Target: Plasmid stabilization system, from the Chryseobacterium group.

Target sequence: MGCKAIISPVAKFNVREAVAYYKKVASLKVAQNFVKDYELTLQTILRSPFFQIYYKDFRGLPFKKYPYVIFYQIDEEQKLIYVKGVFHGRQNTSKRPV

Starting nanobody (both chains are numbered sequentially): QVQLAESGGGLVQAGGSLRLSCAASGRTDGIMLMGWFRQAPGKERDFVAGIFVQGGITYYADSVKGRFTITRDNYKNTLYLQMDSLKPEDTAVYYCKGIEYDEDTRKLVPVWGQGTLVTVSS

Folding the sequences together gives this model.
Amino acid sequence: MGCKAIISPVAKFNVREAVAYYKKVASLKVAQNFVKDYELTLQTILRSPFFQIYYKDFRGLPFKKYPYVIFYQIDEEQKLIYVKGVFHGRQNTSKRPV
Amino acid sequence: QVQLAESGGGLVQAGGSLRLSCAASGRTDGIMLMGWFRQAPGKERDFVAGIFVQGGITYYADSVKGRFTITRDNYKNTLYLQMDSLKPEDTAVYYCKGIEYDEDTRKLVPVWGQGTLVTVSS
Repeated sequence: MGCKAIISPVAKFNVREAVAYYKKVASLKVAQNFVKDYELTLQTILRSPFFQIYYKDFRGLPFKKYPYVIFYQIDEEQKLIYVKGVFHGRQNTSKRPV
Repeated sequence: QVQLAESGGGLVQAGGSLRLSCAASGRTDGIMLMGWFRQAPGKERDFVAGIFVQGGITYYADSVKGRFTITRDNYKNTLYLQMDSLKPEDTAVYYCKGIEYDEDTRKLVPVWGQGTLVTVSS
């Protein structure tokens, strides 16, 4: 029995902002591919959540194609994955590649 | 290429306060998380507090919640830990840690400072 994801309001906002960004600076297709990369990354976490510990309570998994990272925590008893943020690897949006 | 330098450690009596600083230099725009860890003699490094650089969301170990406050100054690229109501069990070497995103490999890479000693006497 695999884990289920709980997406925080912050993480939902992060994804919506990324989608809007790619629609604006590139295309709808690029934004759709971002969503696919996000979903693939999330599925990887749900299947194998105990990788890549960076803090005792926090883990992060980079996307395969886009320069973003999912940060999450695990509730082992309830088999829940709390997605806490979805962030671009660089702080300054003016330097982000399309 | 990111370098982290801690300062502000010292000797303080129980109930006292200290403020630690961690100055980040080099290519700092790839730092995604920053945090504080501590290591008491003979023990493993334990998480103390962390902050997401984007959005400023903070997290604390249960043992320090309500006593310690993590903040970050974006202009100075400096992380702070305000430690109030200090206890003898807070005695440890405190380390600054950053998590850097490497664009070329698409991996997260930890960076550590050298540590600063905090001693809390009873």

All structures and changes in binding described here are computed predictions, with no laboratory measurement behind them.

## Step 1

The starting design, the first template, changes M to W at position 32 (CDR1) and K to Y at 97 (CDR3). M32 rests against target V69, F71, F87 and G89, while K97 hydrogen-bonds to the backbone of target Y54.

Predicted binding is far weaker, and the template stays. No reliable pose emerges. Tryptophan may crowd a site that suits flexible methionine, and tyrosine may miss lysine's backbone bond.

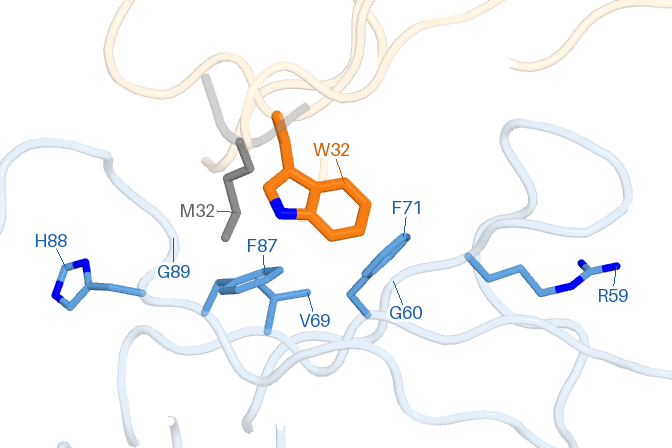
M to W at 32 near target V69, F71 and F87, with the old side chain gray, the new one orange and target residues blue. In every panel, a dashed line is a polar contact in that particular model; the discussion ignores those that don't recur across predictions.

## Step 2

Y becomes H at position 59 (CDR2), and I becomes V at 99 (CDR3). Y59 lies against target F58, and I99 against target Y54 and Y55.

The variant outperforms in silico and becomes the template. H59 keeps target F58 and adds both packing and a hydrogen bond with target Y55, which also gains a bond to the backbone of binder F52. V99 retains only target Y54. The smaller, polar ring may fit better beside target Y55, though either change could contribute.

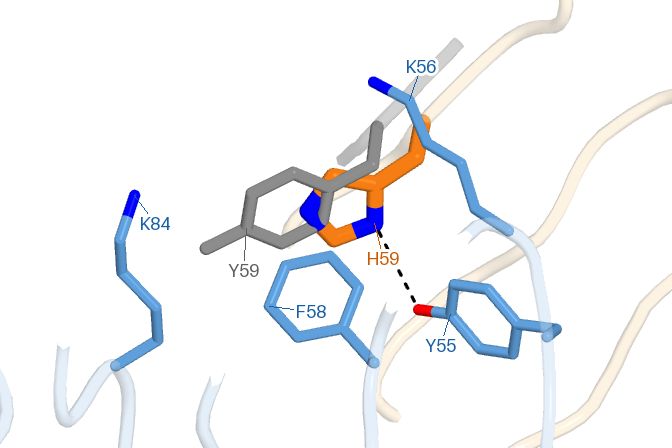
Y to H at 59, with target Y55, K56 and F58.

## Step 3

The changes are D to Y at position 29 (CDR1) and L to E at 108 (CDR3). D29 shares a backbone-to-backbone hydrogen bond with target Q91. L108 nestles among target Y54, G60, V69 and F71.

A large predicted loss follows, with no dependable pose, and neither change is kept. Glutamate is the likelier cause, since burying a charge against a nonpolar patch is costly.

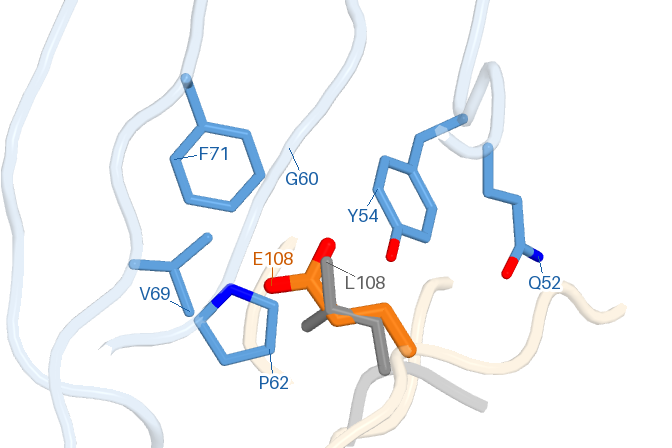
L to E at 108, with target Y54, G60, V69 and F71.

## Step 4

D to Y at position 29 is now paired with G to Y at 30, both in CDR1. D29 has its backbone bond to target Q91, and G30 only grazes target G89 and Q91.

This design is predicted to bind more tightly and becomes the template. Y29 keeps the backbone bond, and Y30 lies against target R90. Binder E103 loses its salt bridge to that arginine, and binder F52 its bond to target Y55. An aromatic ring against arginine may outweigh those losses. Tyrosine at 29 is tolerated here, which further implicates glutamate in step 3.

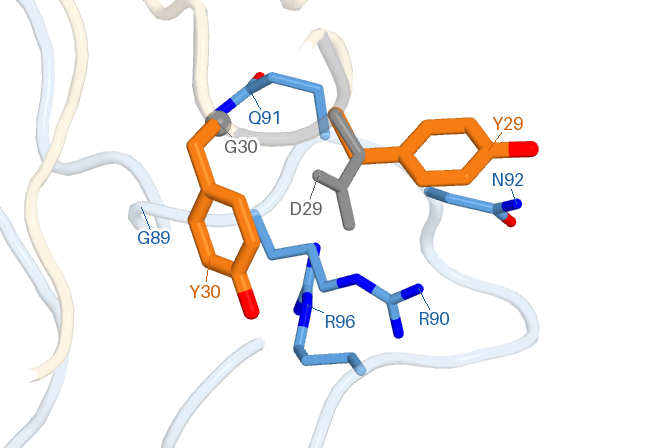
D to Y at 29 and G to Y at 30, with target G89, R90 and Q91.

## Step 5

In CDR1, M changes to A at position 32 and L to I at 33. M32 covers target V69, F71, F87 and G89, and L33 meets target Y54, Y55 and F71.

The pair underperforms badly in silico and is dropped. A32 only brushes target F71 and Q91, while I33 loses target Y54. Alanine probably leaves a hydrophobic hollow unfilled.

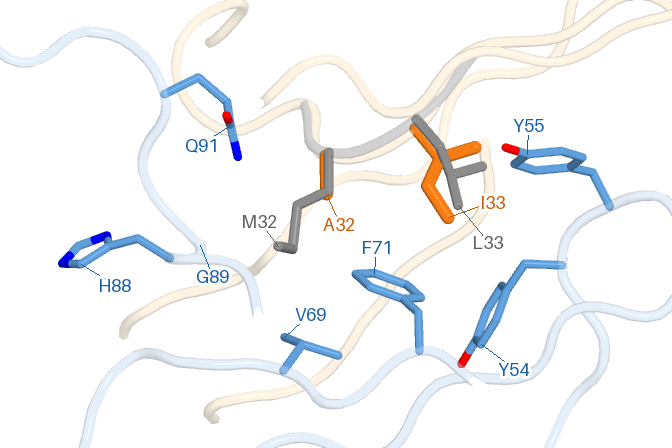
M to A at 32 and L to I at 33, with target Y54, Y55, V69 and F71.

## Step 6

Two positions revert: Y to D at 29 and H to Y at 59. Y29 bonds to target Q91 through the backbone. H59 touches target Y55 and F58 and hydrogen-bonds to the former.

Predicted binding is weaker, so the template holds. D29 keeps the backbone bond and forms a salt bridge with target R90. Y59 touches both rings but lacks the hydrogen bond, and binder P110 leaves target Y54. The salt bridge apparently cannot make up for these losses.

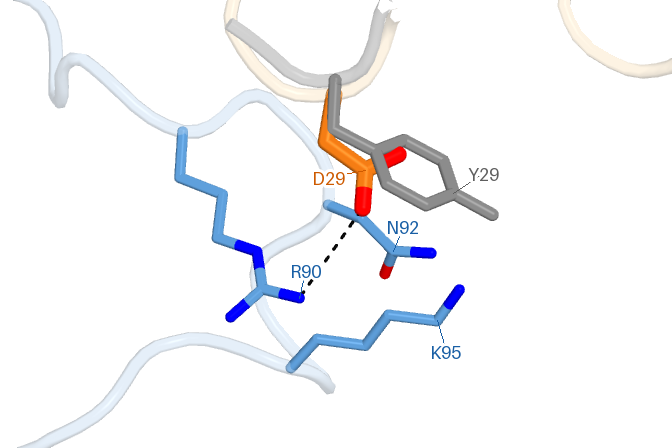
Y to D at 29, with target R90, N92 and K95.

## Step 7

This step changes I to N at position 31 (CDR1) and V to D at 53 (CDR2). I31 has only glancing contact with target Q91, while V53 sits against it.

The variant is predicted to bind much more weakly and is set aside. Its placement is uncertain, and such modest earlier contacts hardly explain the loss. Replacing nonpolar side chains with polar ones may unsettle the binder's loops.

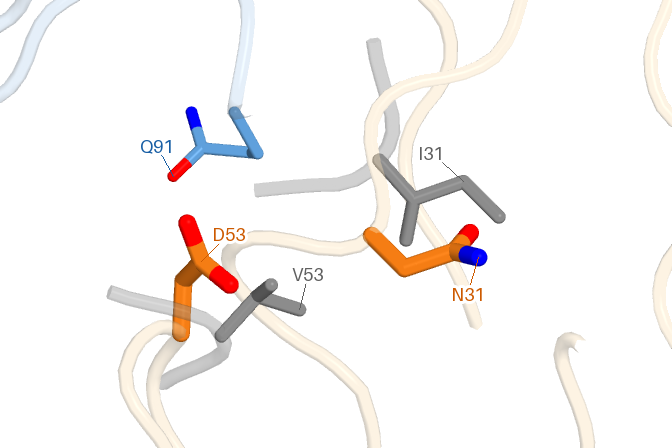
V to D at 53 and I to N at 31 near target Q91, with the variant laid onto the earlier design's pose.

## Step 8

M becomes V at position 32, and H becomes Y at 59. M32 spans target V69, F71, F87 and G89, while H59 engages target Y55 and F58.

The result is a large predicted loss, leaving the template unchanged. V32 reaches target F71 and G89 but not V69 or F87, and Y59 keeps only target F58. Since the same reversion at 59 accompanies a milder loss in step 6, valine's short reach probably matters.

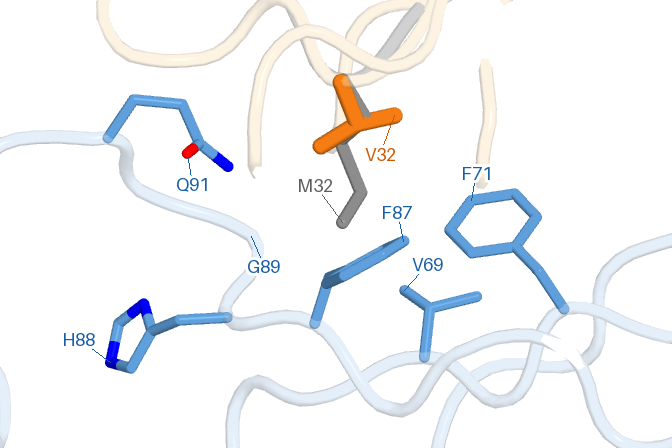
M to V at 32, with target V69, F71, F87 and G89.

## Step 9

The changes are M to V at position 34 (CDR1) and R to W at 106 (CDR3). M34 skims target Y55. R106 lies along target K65 and hydrogen-bonds to its backbone.

Predicted binding is much weaker, with no trustworthy pose, and both are discarded. Rigid tryptophan may be unable to reproduce arginine's long reach to the backbone, though valine could also disturb CDR1.

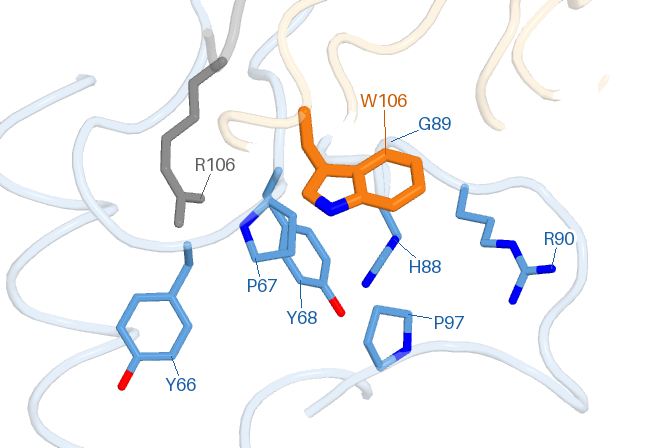
R to W at 106 near target Y66, P67 and Y68, with the variant laid onto the earlier design's pose.

## Step 10

In CDR3, V changes to R at position 99 and Y to T at 101. V99 touches target Y54, and Y101 covers target P67, V69 and G89.

This variant heavily underperforms in silico and is not kept. It has no well-defined pose. Threonine probably covers too little of the nonpolar surface, and arginine brings charge to a site that valine suits.

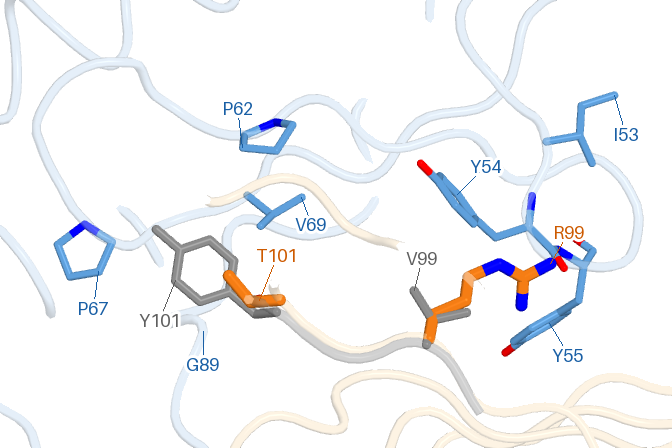
Y to T at 101 and V to R at 99 near target Y54, P67 and V69, with the variant laid onto the earlier design's pose.

## Step 11

Y becomes K at position 30, and I becomes D at 51 (CDR2). Y30 leans on target R90, while I51 makes marginal contact with target Y55.

The design is predicted to bind far more weakly, so the template remains. K30 only grazes target G89, and D51 stays marginal. Binder E103 regains its salt bridge to target R90, but binder H59 loses its bond to target Y55. Lysine is a poor partner for arginine, and aspartate may disrupt a position that usually faces the nanobody's core.

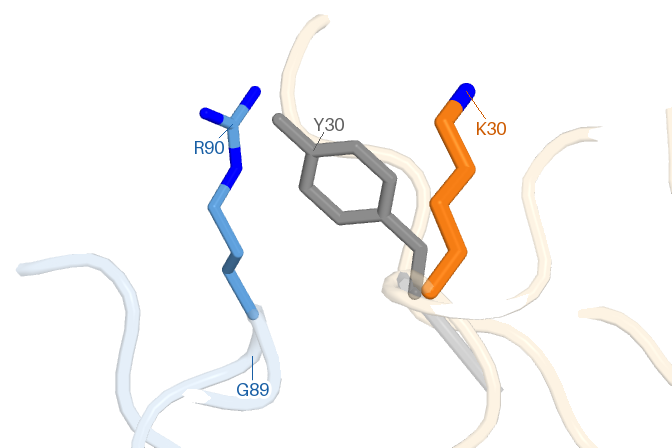
Y to K at 30, with target G89 and R90.

## Step 12

This step changes Y to G at position 30 and L to A at 33. Y30 contacts target R90, and L33 contacts target Y54, Y55 and F71.

The predicted loss is large, and neither change carries forward. G30 gives up target R90, and A33 retains only target Y55. Both trim away packing surface, so they may share the cost.

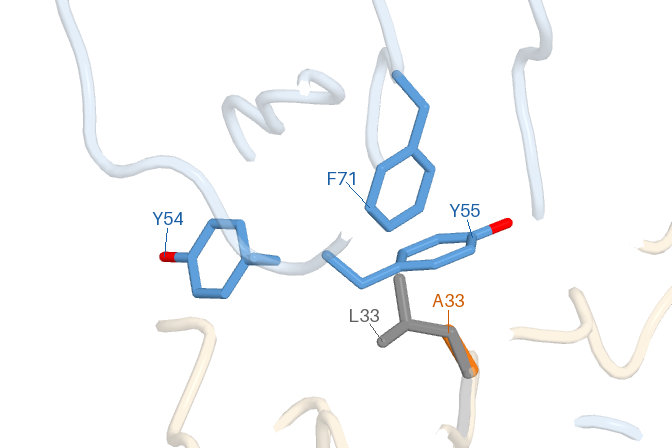
L to A at 33, with target Y54, Y55 and F71.

## Step 13

H to Y at position 59 comes with K to M at 97. H59 hydrogen-bonds to target Y55 and touches F58, while K97 bonds to the backbone of target Y54.

Predicted binding is far weaker, and the template stands. Y59 keeps the packing without the bond, and M97 scarcely reaches target Y54. Methionine resembles lysine in length but lacks its amine, which may explain why this loss exceeds that of step 6.

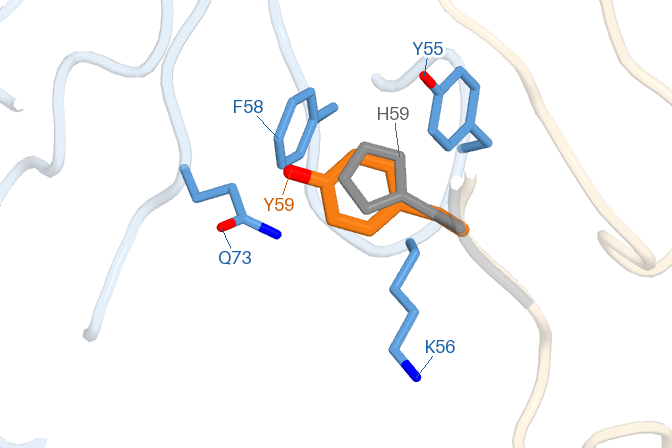
H to Y at 59, with target Y55, K56 and F58.

## Step 14

K changes to T at position 97, and Y to E at 101. K97 supplies the bond to the target Y54 backbone, and Y101 rests on target P67, V69 and G89.

The pair underperforms by a wide margin in silico and is dropped. No credible pose is found. Threonine is probably too short for the bond, and glutamate is ill suited to a nonpolar surface.

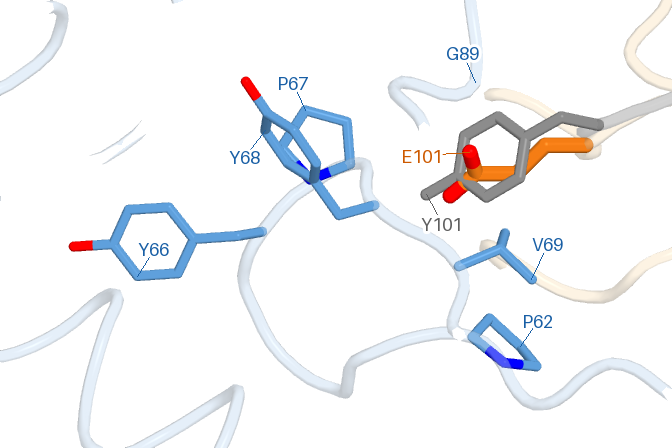
Y to E at 101, with target P67, V69 and G89.

## Step 15

In CDR2, I becomes L at position 51 and F becomes I at 52. I51 brushes target Y55, and F52 sits among target Y55, F58 and F71.

The variant is predicted to bind more weakly and is not adopted. L51 gains a backbone bond to target Y55, but binder H59 loses its own bond there. I52 touches target F58 and F87, leaving Y55 and F71. This aromatic cluster may prefer a ring.

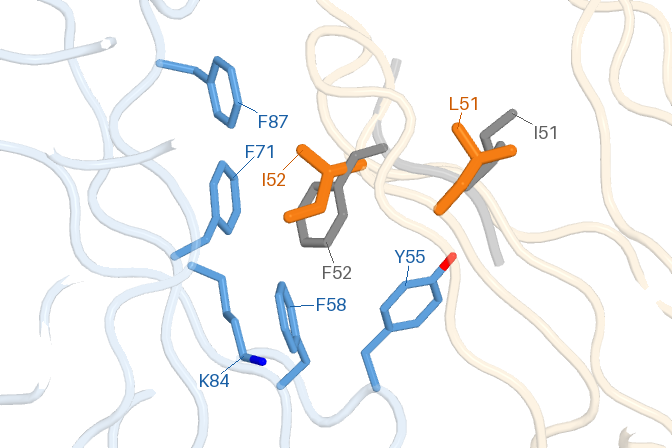
F to I at 52 and I to L at 51, with target Y55, F58, F71 and F87.

## Step 16

I to L at position 51 is combined with V to Y at 99. I51 lightly touches target Y55, and V99 lies against target Y54.

A predicted loss results, so the template is retained. L51 remains peripheral. Y99 touches target Y54 and bonds to its backbone, but binder K97 loses that bond and binder L108 leaves target G60 and V69. The larger ring seems to displace useful neighbors.

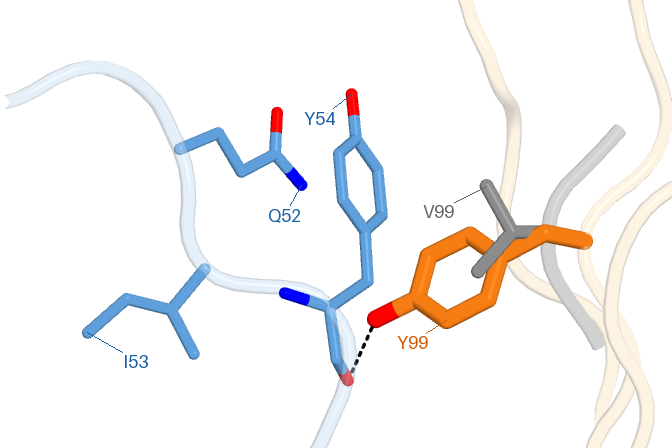
V to Y at 99, with target Q52, I53 and Y54.

## Step 17

The changes are Y to N at position 29 and L to I at 108. Y29 has its backbone bond to target Q91, and L108 meets target Y54, G60, V69 and F71.

This design underperforms in silico and is left behind. N29 preserves the bond. I108 adds a backbone bond to target Y54 but loses F71, while binder L33 and P110 both leave target Y54. Isoleucine's earlier branching may fit the patch less well, though the change at 29 could also matter.

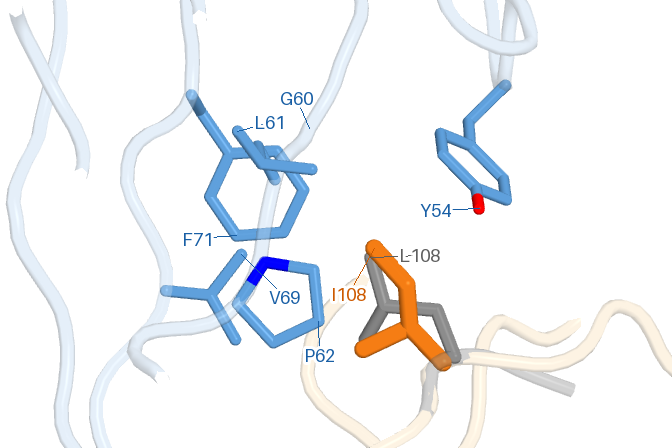
L to I at 108, with target Y54, G60, V69 and F71.

## Step 18

M becomes Y at position 32, and V becomes K at 99. M32 fits against target V69, F71, F87 and G89, and V99 against target Y54.

Predicted binding is much weaker, without a reliable pose, and the template stays. The likely problems echo earlier steps: a bulky ring at 32 and a long, charged side chain at 99.

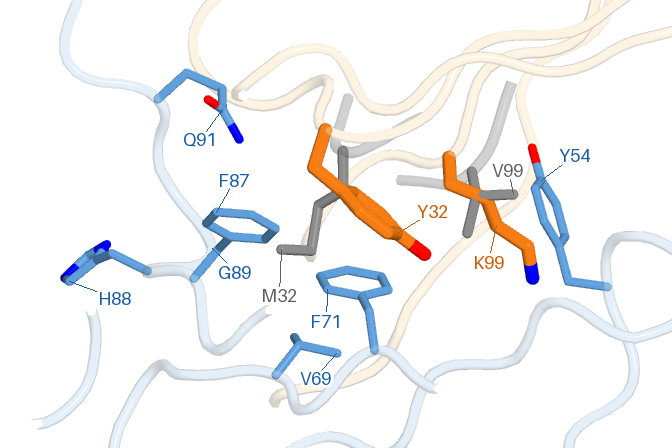
M to Y at 32 and V to K at 99, with target Y54, V69, F71 and F87.

## The resulting design

The best design comes from step 4 and carries D to Y at 29, G to Y at 30, Y to H at 59 and I to V at 99. It is predicted to bind far more tightly than the start, with a confidently modelled interface.

Final sequence: QVQLAESGGGLVQAGGSLRLSCAASGRTYYIMLMGWFRQAPGKERDFVAGIFVQGGITHYADSVKGRFTITRDNYKNTLYLQMDSLKPEDTAVYYCKGVEYDEDTRKLVPVWGQGTLVTVSS

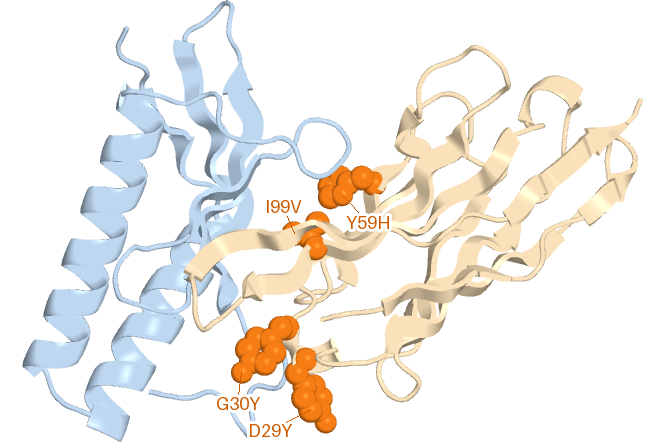
The whole final complex, with the target pale blue, the binder pale orange and side chains that differ from the start as orange spheres.

## What this target wants

Changes always come in pairs here, so preferences at single positions are inferences. The predictions favor close-fitting nonpolar cover of target Y54, Y55, F58, V69, F71 and F87. On the binder, that means flexible methionine at 32, leucine at 33 and 108, aromatic rings at 52 and 101, and compact valine at 99. Framework F37 and F47 also cover target Y55.

Around that core, they favor binder H59 bonding to target Y55, and long donors at 97 and 106 reaching the backbone of target Y54 and K65. Tyrosine at binder 30 suits target R90, while position 29 holds target Q91 through its backbone.

The predictions disfavor shrinking or enlarging binder residue 32, removing the amine at 97, and placing charge at nonpolar positions such as 99, 101 and 108. They also discourage trading established contacts for a new salt bridge or hydrogen bond.